# Reshaping a minibinder for an SgcJ/EcaC family oxidoreductase

The target is an SgcJ/EcaC family oxidoreductase from Actinomycetes.

Target sequence: MTTTLSWGNASEILAAAGVPDNPEYYAHFSDPNVQAVLTIPLRVQKVWEANDAKGWADIFTEDGGALVEDRQLVGRAAIQAYMEEAFQRFPFKGSRVTGSTLFVNFITDDVALLVTNGGTLVGGQTELPPEQEVRNTWVIVRRAEGELSLFSHQSSPIKG

Starting binder: MTPREQAWALLNYVVEKYAEAQRLYLKAAEENGGDYERSREAYRAHQEQLREDLERLIAFLRQ

Here is the predicted structure of the unmutated complex.
Amino acid sequence: MTTTLSWGNASEILAAAGVPDNPEYYAHFSDPNVQAVLTIPLRVQKVWEANDAKGWADIFTEDGGALVEDRQLVGRAAIQAYMEEAFQRFPFKGSRVTGSTLFVNFITDDVALLVTNGGTLVGGQTELPPEQEVRNTWVIVRRAEGELSLFSHQSSPIKG
Amino acid sequence: MTPREQAWALLNYVVEKYAEAQRLYLKAAEENGGDYERSREAYRAHQEQLREDLERLIAFLRQ
């Protein structure tokens, strides 16, 4: 399913967010709306490598939720508070996140589902060990052209 | 669990089911080669039901 709305331009979205452009991550998808959706993981990579709990929470909608360490966090305040503590300890302290896109499907004109494989690079790692790779599912919403936020995020084991 | 907590748990479950259905769809299309239409039709119907469920759950959680 595709969208009839413009979700914005990926490089412009990243520039507005202060995130370095990374066309290699998204340019092989021909649909510019898919490319726009893929700015969300790139924005997450930026705030995560800074261990920026507020920046991570701000990517979510006010009413969004993150499943972290089997806890369903709901709302920006809960998400921020949890990650402020988590970024002080193993394995999140000093970590980076990486991944690649399996697919993007639009649930409605204003809602996308993104599925990626990837995971957390624990301090010093440059490659993700295969046994640490997980599936990530991201529900992403569009408020207006170029104004994208994360409504739901979770990680799960890869089964085949 | 409260109704909202149940809805979050259900959303997480349905999202995983949608992702697995799409993965199986892509795998079946790759392995079957030219017999794509019958595989696509069966998986498309299942995915559409899950898409409708996702739309409703998201709308509920966002009200």

Every structure and binding change described here is a computational prediction, not an observation.

## Step 1: E16A, R23L, D35P, R44L

In the binder's first helix, E16 hydrogen-bonds to target S156, and R23 sits near target R135. Loop residue D35 and second-helix R44 make no lasting contact. What does replacing four charges do?

Prediction: The variant comes out ahead and becomes the parent sequence. A16 only grazes target Q154, while L23 rests against target L102, F103 and R135. Trading charge repulsion for hydrophobic contact plausibly helps, though no change is tested alone.

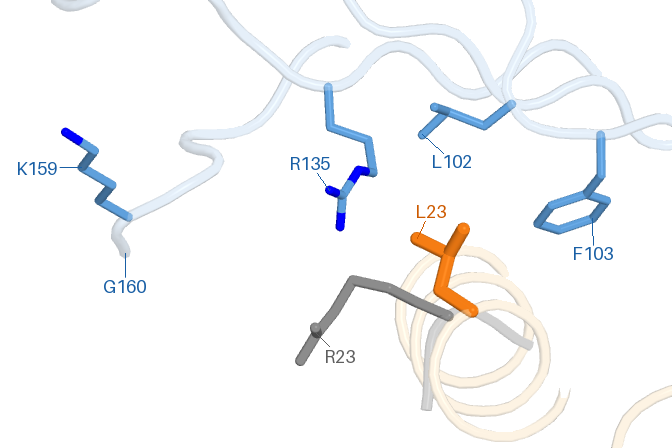
R23L beside target L102, F103 and R135, with the old side chain gray, the new one orange and target residues blue. Dashes in these pictures mark polar contacts in a single prediction; the text counts only contacts that most of the models share.

## Step 2: N12Y, L61R

Binder N12 hydrogen-bonds to target Q72 and Q154, and L61, in the second helix, leans on target F151. Is there room for larger side chains?

Prediction: Binding is much weaker, with no reliable bound structure. Tyrosine may crowd a polar site, and arginine may suit the aromatic neighbor less than leucine does.

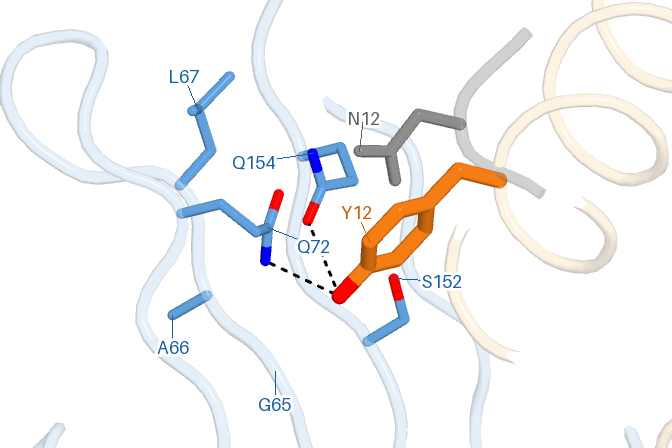
N12Y near target L67, Q72 and Q154.

## Step 3: L11E, Y18K, E55R, L61E

Binder L11 grazes target F151 and S152. Y18 lies against target F103, N105, I107 and L113, hydrogen-bonding to N105. E55 meets target T108, and L61 meets F151. How do charges fare here?

Prediction: These changes greatly impair modelled binding, leaving its geometry uncertain. Burying three new charges near hydrophobic surface would probably be costly.

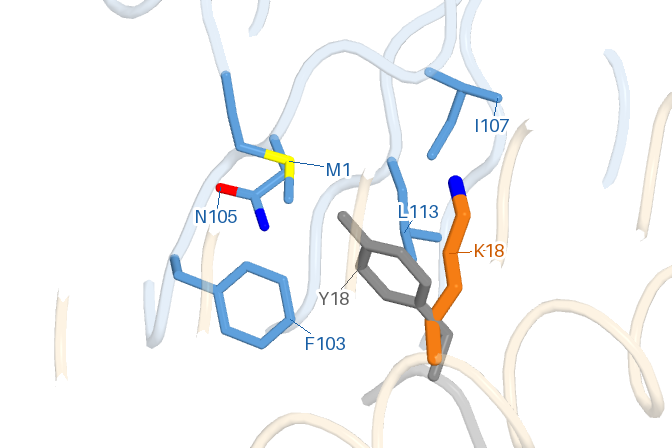
Y18K overlaid on the parent's pose, near target F103, N105, I107 and L113.

## Step 4: L11A, A16T, Y18P, E55K

Binder L11 and A16 brush the target, Y18 covers the patch around target I107, and E55 touches target T108. What follows from replacing all four?

Prediction: The variant falls far behind, and no convincing complex forms. Proline is a likely culprit, since it disrupts helical backbone hydrogen bonds.

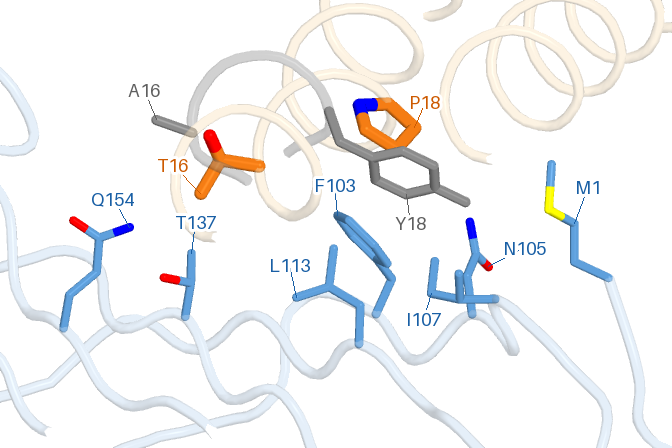
Y18P and A16T overlaid on the parent's pose, near target N105, I107 and Q154.

## Step 5: Y18R, A19L

Next to Y18 and its patch, binder A19 touches target V115. Can arginine and leucine take over?

Prediction: Binding is far weaker. R18 finds no stable partner, L19 meets target L113 instead, and binder Q22 and L26 lose target F103. The new charge or added bulk may displace the helix.

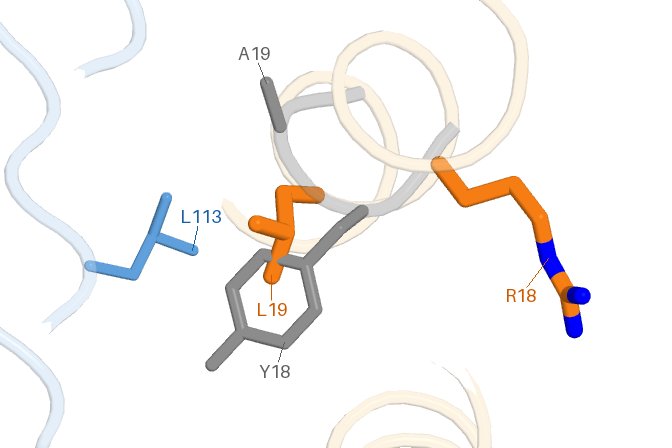
Y18R and A19L near target L113, with the old binder overlaid on the new pose.

## Step 6: Y18Q, L26V

Binder Y18 and L26 both touch target F103. What happens when both shrink?

Prediction: Binding is about the same, and the parent sequence stays. Q18 keeps only target L113, and V26 has no lasting contact. Neither original side chain seems essential, although the contacts don't explain why losing them costs so little.

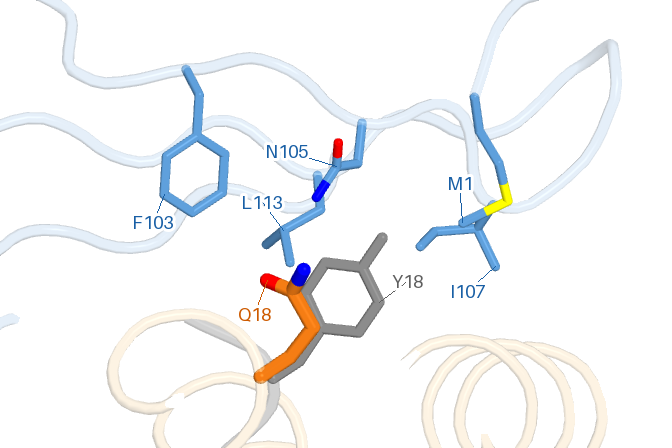
Y18Q near target F103, N105, I107 and L113.

## Step 7: W8Y, N12T, Y18F, L61I

Binder W8 lies across target G64, G65, Q72, V74 and F151. N12 and Y18 supply hydrogen bonds, and L61 touches target F151. Will similar side chains serve?

Prediction: This set comes out far behind. Y8 keeps those neighbors and adds hydrogen bonds to the target backbone, while I61 retains F151. However, T12 and F18 lose their hydrogen bonds, and binder L26 leaves target F103. The new bonds may not repay those losses.

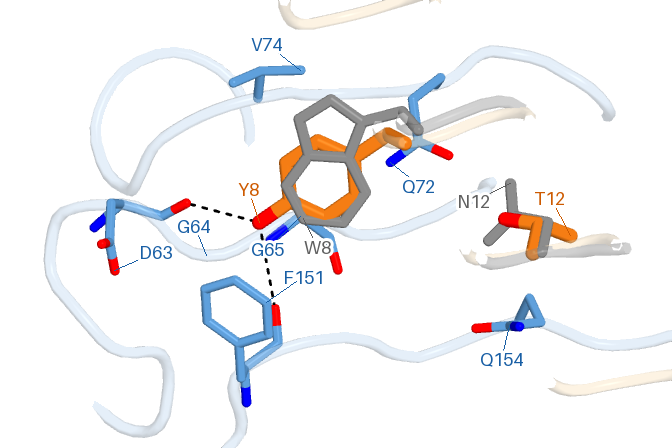
W8Y and N12T near target D63, G65, Q72, F151 and Q154.

## Step 8: V15L, Y18Q, Q22N, R62D

Binder V15 touches target T137, Y18 and Q22 hydrogen-bond to target N105, and R62 forms a salt bridge with target D63. How does this combination do?

Prediction: Binding weakens sharply, with no dependable placement. Y18Q was tolerated in step 6, so suspicion shifts to the others, including an aspartate that could repel target D63.

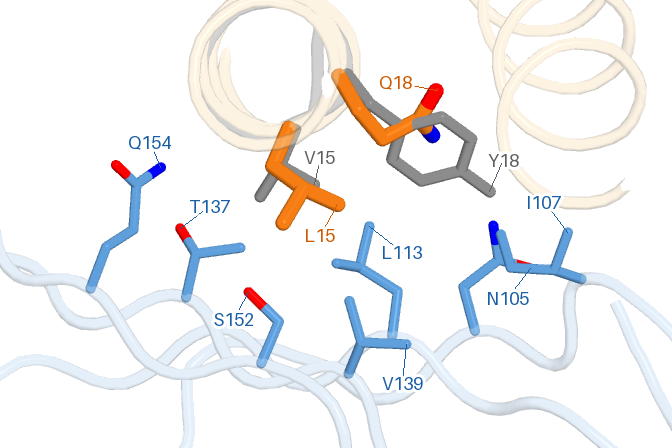
Y18Q and V15L near target N105, L113 and T137.

## Step 9: Y18F, R62V

How much do binder Y18's hydrogen bond to target N105 and R62's salt bridge to target D63 matter?

Prediction: Binding hardly shifts, so neither change is kept. F18 touches target N105 and L113, and V62 touches target D63 and F151. Binder R51 loses a hydrogen bond, but Y43 gains one to target N105, perhaps compensating.

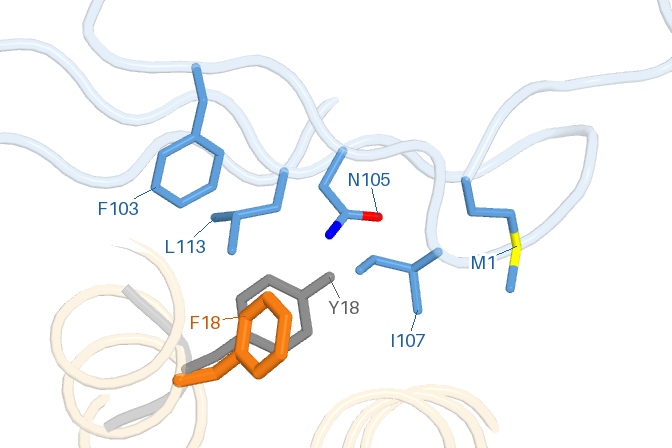
Y18F near target F103, N105 and L113.

## Step 10: Q22R, R51Y

Binder Q22 touches target F103 and bonds to N105, while R51, in the second helix, bonds to the backbone of target I107. Can arginine and tyrosine substitute?

Prediction: The pair severely impairs modelled binding. R22 keeps target F103 and Y51 touches target M1 and I107, but both hydrogen bonds vanish. Binder Y18 and L26 also lose contacts, suggesting that the whole patch loosens.

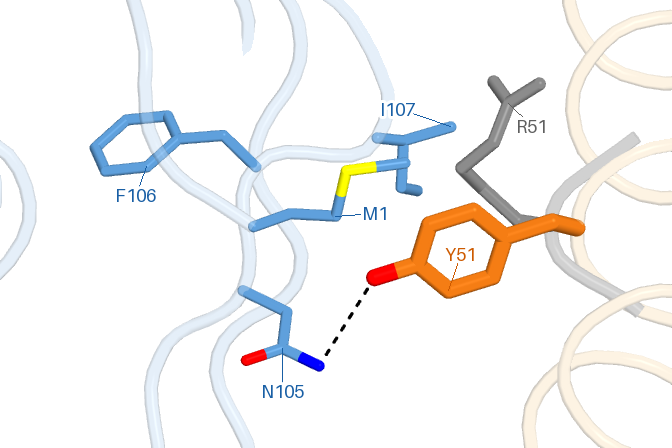
R51Y near target M1, N105 and I107.

## Step 11: A16R, S39T, H46R, E48A

Binder A16 skims target Q154, and S39, H46 and E48 in the second helix have no regular target partner. What do changes at the margins bring?

Prediction: The variant finishes level with the parent sequence and is set aside. R16 hydrogen-bonds to target Q154, the other three remain unengaged, and binder Y18 loses target F103. An exposed hydrogen bond competes with water and may add little.

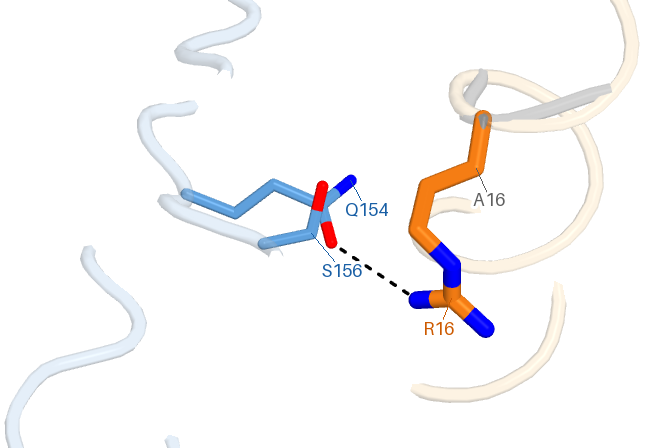
A16R beside target Q154 and S156.

## Step 12: I58K, L61K

Binder I58 and L61 both rest on target F151. What about two lysines?

Prediction: Binding is much weaker. K61 gains a salt bridge to target D63, but K58 disengages, and contacts shift along the second helix. The ion pair apparently cannot replace hydrophobic cover for target F151.

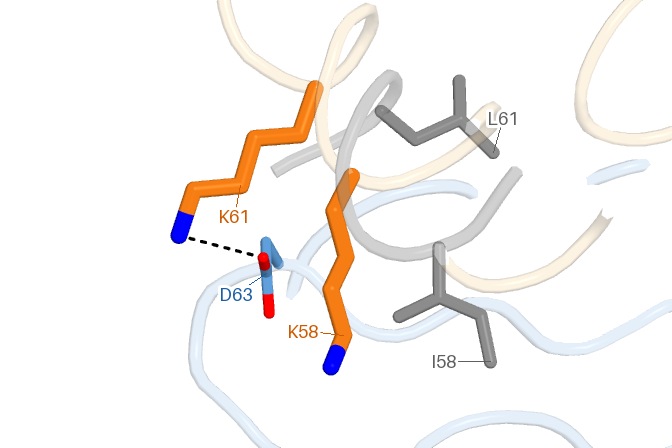
L61K and I58K near target D63, with the old binder overlaid on the new pose.

## Step 13: Y18F, A19V, L54A, I58N

Binder Y18 and L54 touch target I107, A19 meets target V115, and I58 meets target F151. How does the interface respond?

Prediction: The design lands far behind, without a trustworthy pose. Since step 9 tolerated Y18F, crowding at 19 or lost hydrophobic surface at 54 and 58 is the likelier cause.

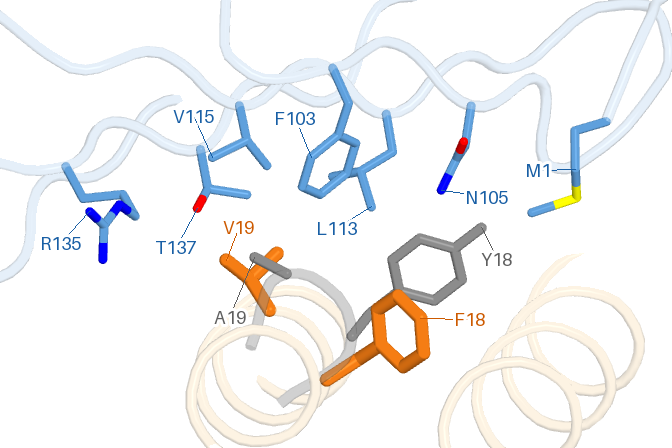
Y18F and A19V near target N105, L113 and V115.

## Step 14: N12D, A19I, Q22M, R62L

Binder N12, Q22 and R62 make polar links to target Q72, N105 and D63, respectively, and A19 touches target V115. What if all four change?

Prediction: Binding suffers heavily, and the binder's position is unresolved. Aspartate lacks asparagine's hydrogen-bond donor, and isoleucine may be too bulky at 19, but the causes can't be separated.

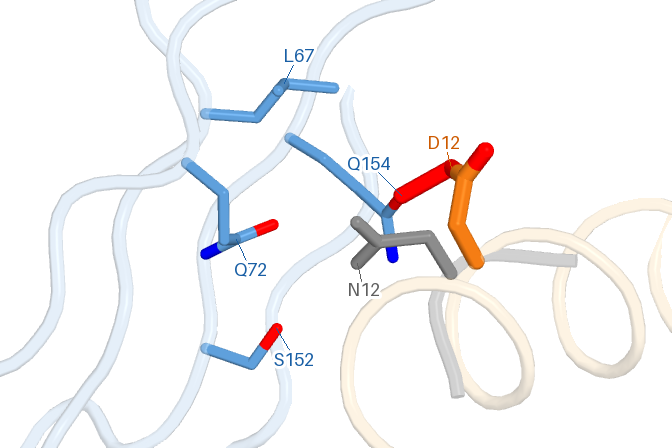
N12D near target Q72, S152 and Q154.

## Step 15: L23K, L26N, R51Y, E55L

Binder L23 and L26 share target F103, R51 bonds to target I107, and E55 touches target T108. Can hydrophobic character move from the first helix to the second?

Prediction: Binding is far weaker, with no credible arrangement. Lysine probably restores the repulsion with target R135, and tyrosine again replaces the hydrogen-bonding R51.

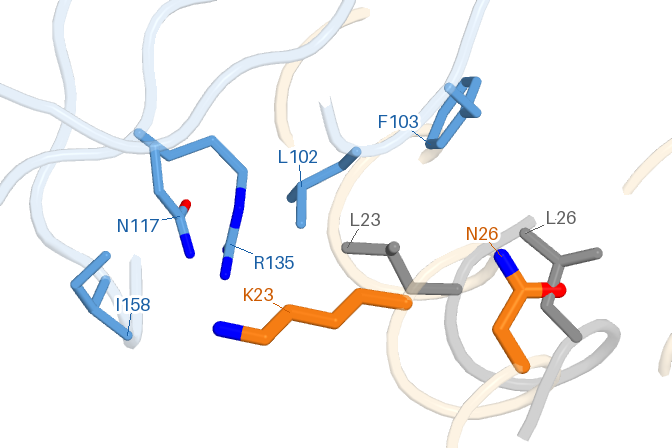
L23K and L26N near target L102, F103 and R135.

## Step 16: L11N, R51N

Binder L11 lightly contacts target F151 and S152, while R51 reaches the backbone of target I107. Would asparagine do at both?

Prediction: The variant trails by a wide margin, with no well-defined complex. Asparagine may be too short at 51 or too polar at 11, where leucine could also support the binder's fold.

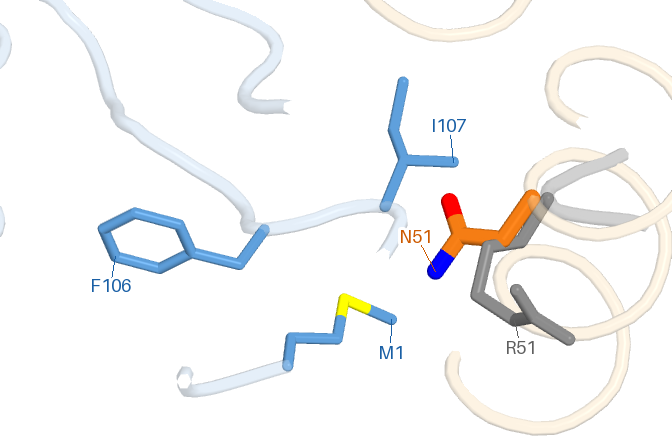
R51N near target M1, F106 and I107.

## Step 17: L11F, I58L

Binder L11 sits at the edge of target F151, and I58 rests against it. What do other hydrophobic shapes offer?

Prediction: Binding is essentially unchanged, and the parent sequence stands. F11 engages target V139, F151 and S152, and L58 adds target V111, while binder Y18 loses target F103. This patch seems to accept different hydrophobic shapes without rewarding the extra contacts.

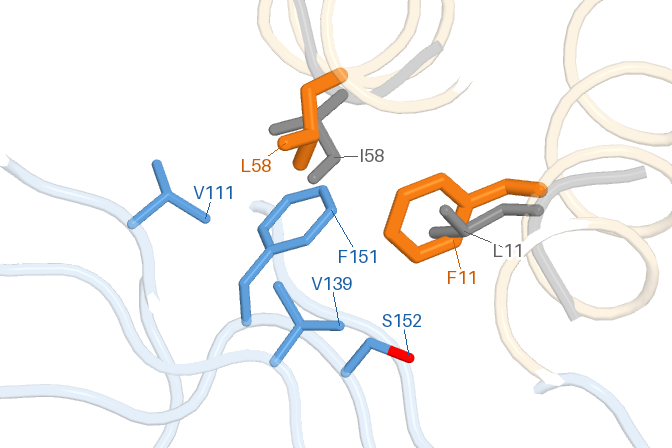
I58L and L11F near target V111, V139 and F151.

## Step 18: A29V, L54I

Binder A29, in the first helix, makes no lasting target contact, and L54 touches target I107. What do two beta-branched residues do?

Prediction: Binding is stronger, and this becomes the parent sequence. V29 stays off the target, and I54 keeps target I107. Binder V15 gains target L113, while L26 loses target F103. The helices may settle differently, but the contacts don't clearly explain the gain.

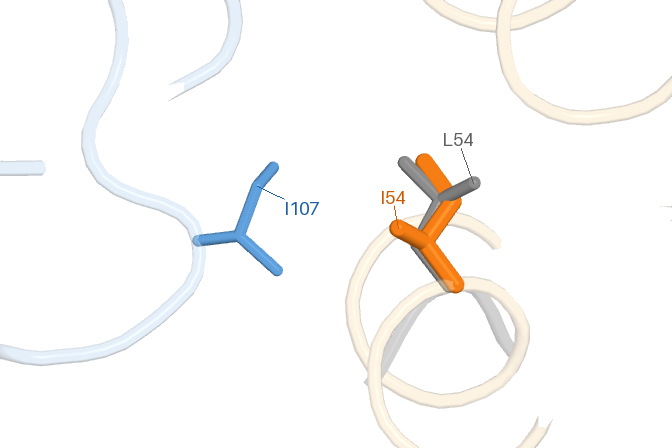
L54I beside target I107.

## Step 19: W8L, L23Y, E55M, R62L

Binder W8 spans target G64, G65, Q72, V74 and F151, and L23 touches target L102, F103 and R135. E55 meets target T108, and R62 pairs with target D63. How do these replacements fare?

Prediction: They greatly impair modelled binding. L8 retains only target Q72 and V74, Y23 makes glancing contact, and binder I54 and I58 lose their partners. M55 adds target I107, and binder R4 takes over the salt bridge. Losing tryptophan's broad face is a plausible cause.

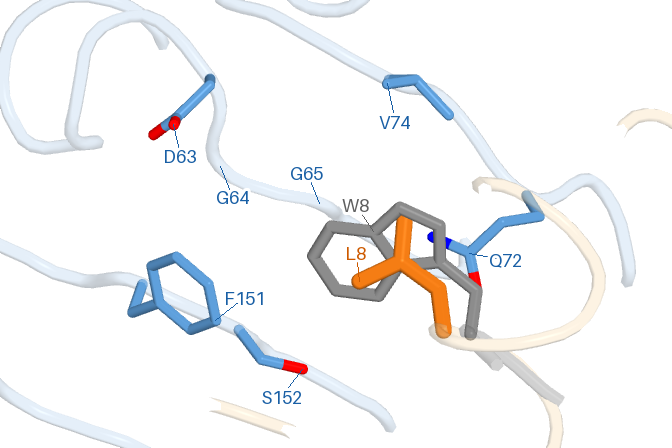
W8L near target G64, G65, Q72, V74 and F151.

## The resulting design

The best design comes from step 18 and carries E16A, R23L, A29V, D35P, R44L and L54I. Its interface is confidently modelled, and its predicted binding is stronger than the starting binder's.

Final binder: MTPREQAWALLNYVVAKYAEAQLLYLKAVEENGGPYERSREAYLAHQEQLREDIERLIAFLRQ

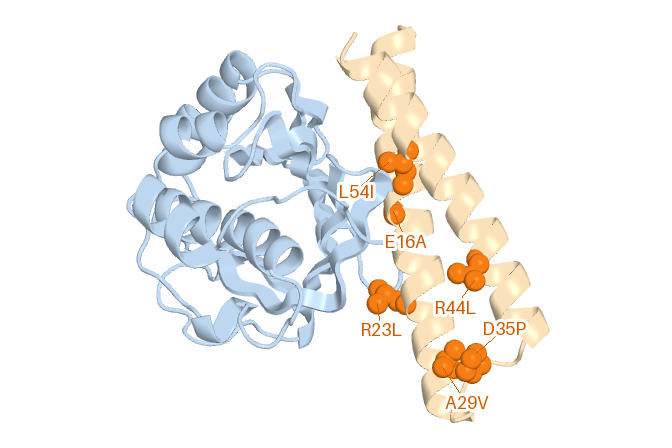
The final complex, with the target pale blue, the binder pale orange and changed side chains as orange spheres.

## What this target wants

The predictions favor hydrophobic cover on two parts of the target's strands. Around target F151, that means binder W8 and nonpolar residues at 11, 58 and 61. Across target L102, F103, I107, L113 and V115, it means V15, a small A19, leucine at 23 and isoleucine at 54.

They also favor keeping binder N12, Q22 and R51, which hydrogen-bond to target Q72 and Q154, N105, and the I107 backbone, respectively. Every variant replacing one falls far behind in the prediction, though always with other changes present. Binder positions 18 and 62 are more forgiving: 18 accepts phenylalanine or glutamine, and 62 accepts valine.

The modelled results argue against charges at binder 11, 18, 58 or 61, positive charge facing target R135, extra bulk at 19 and proline in mid-helix. Additional contacts alone do not guarantee stronger predicted binding.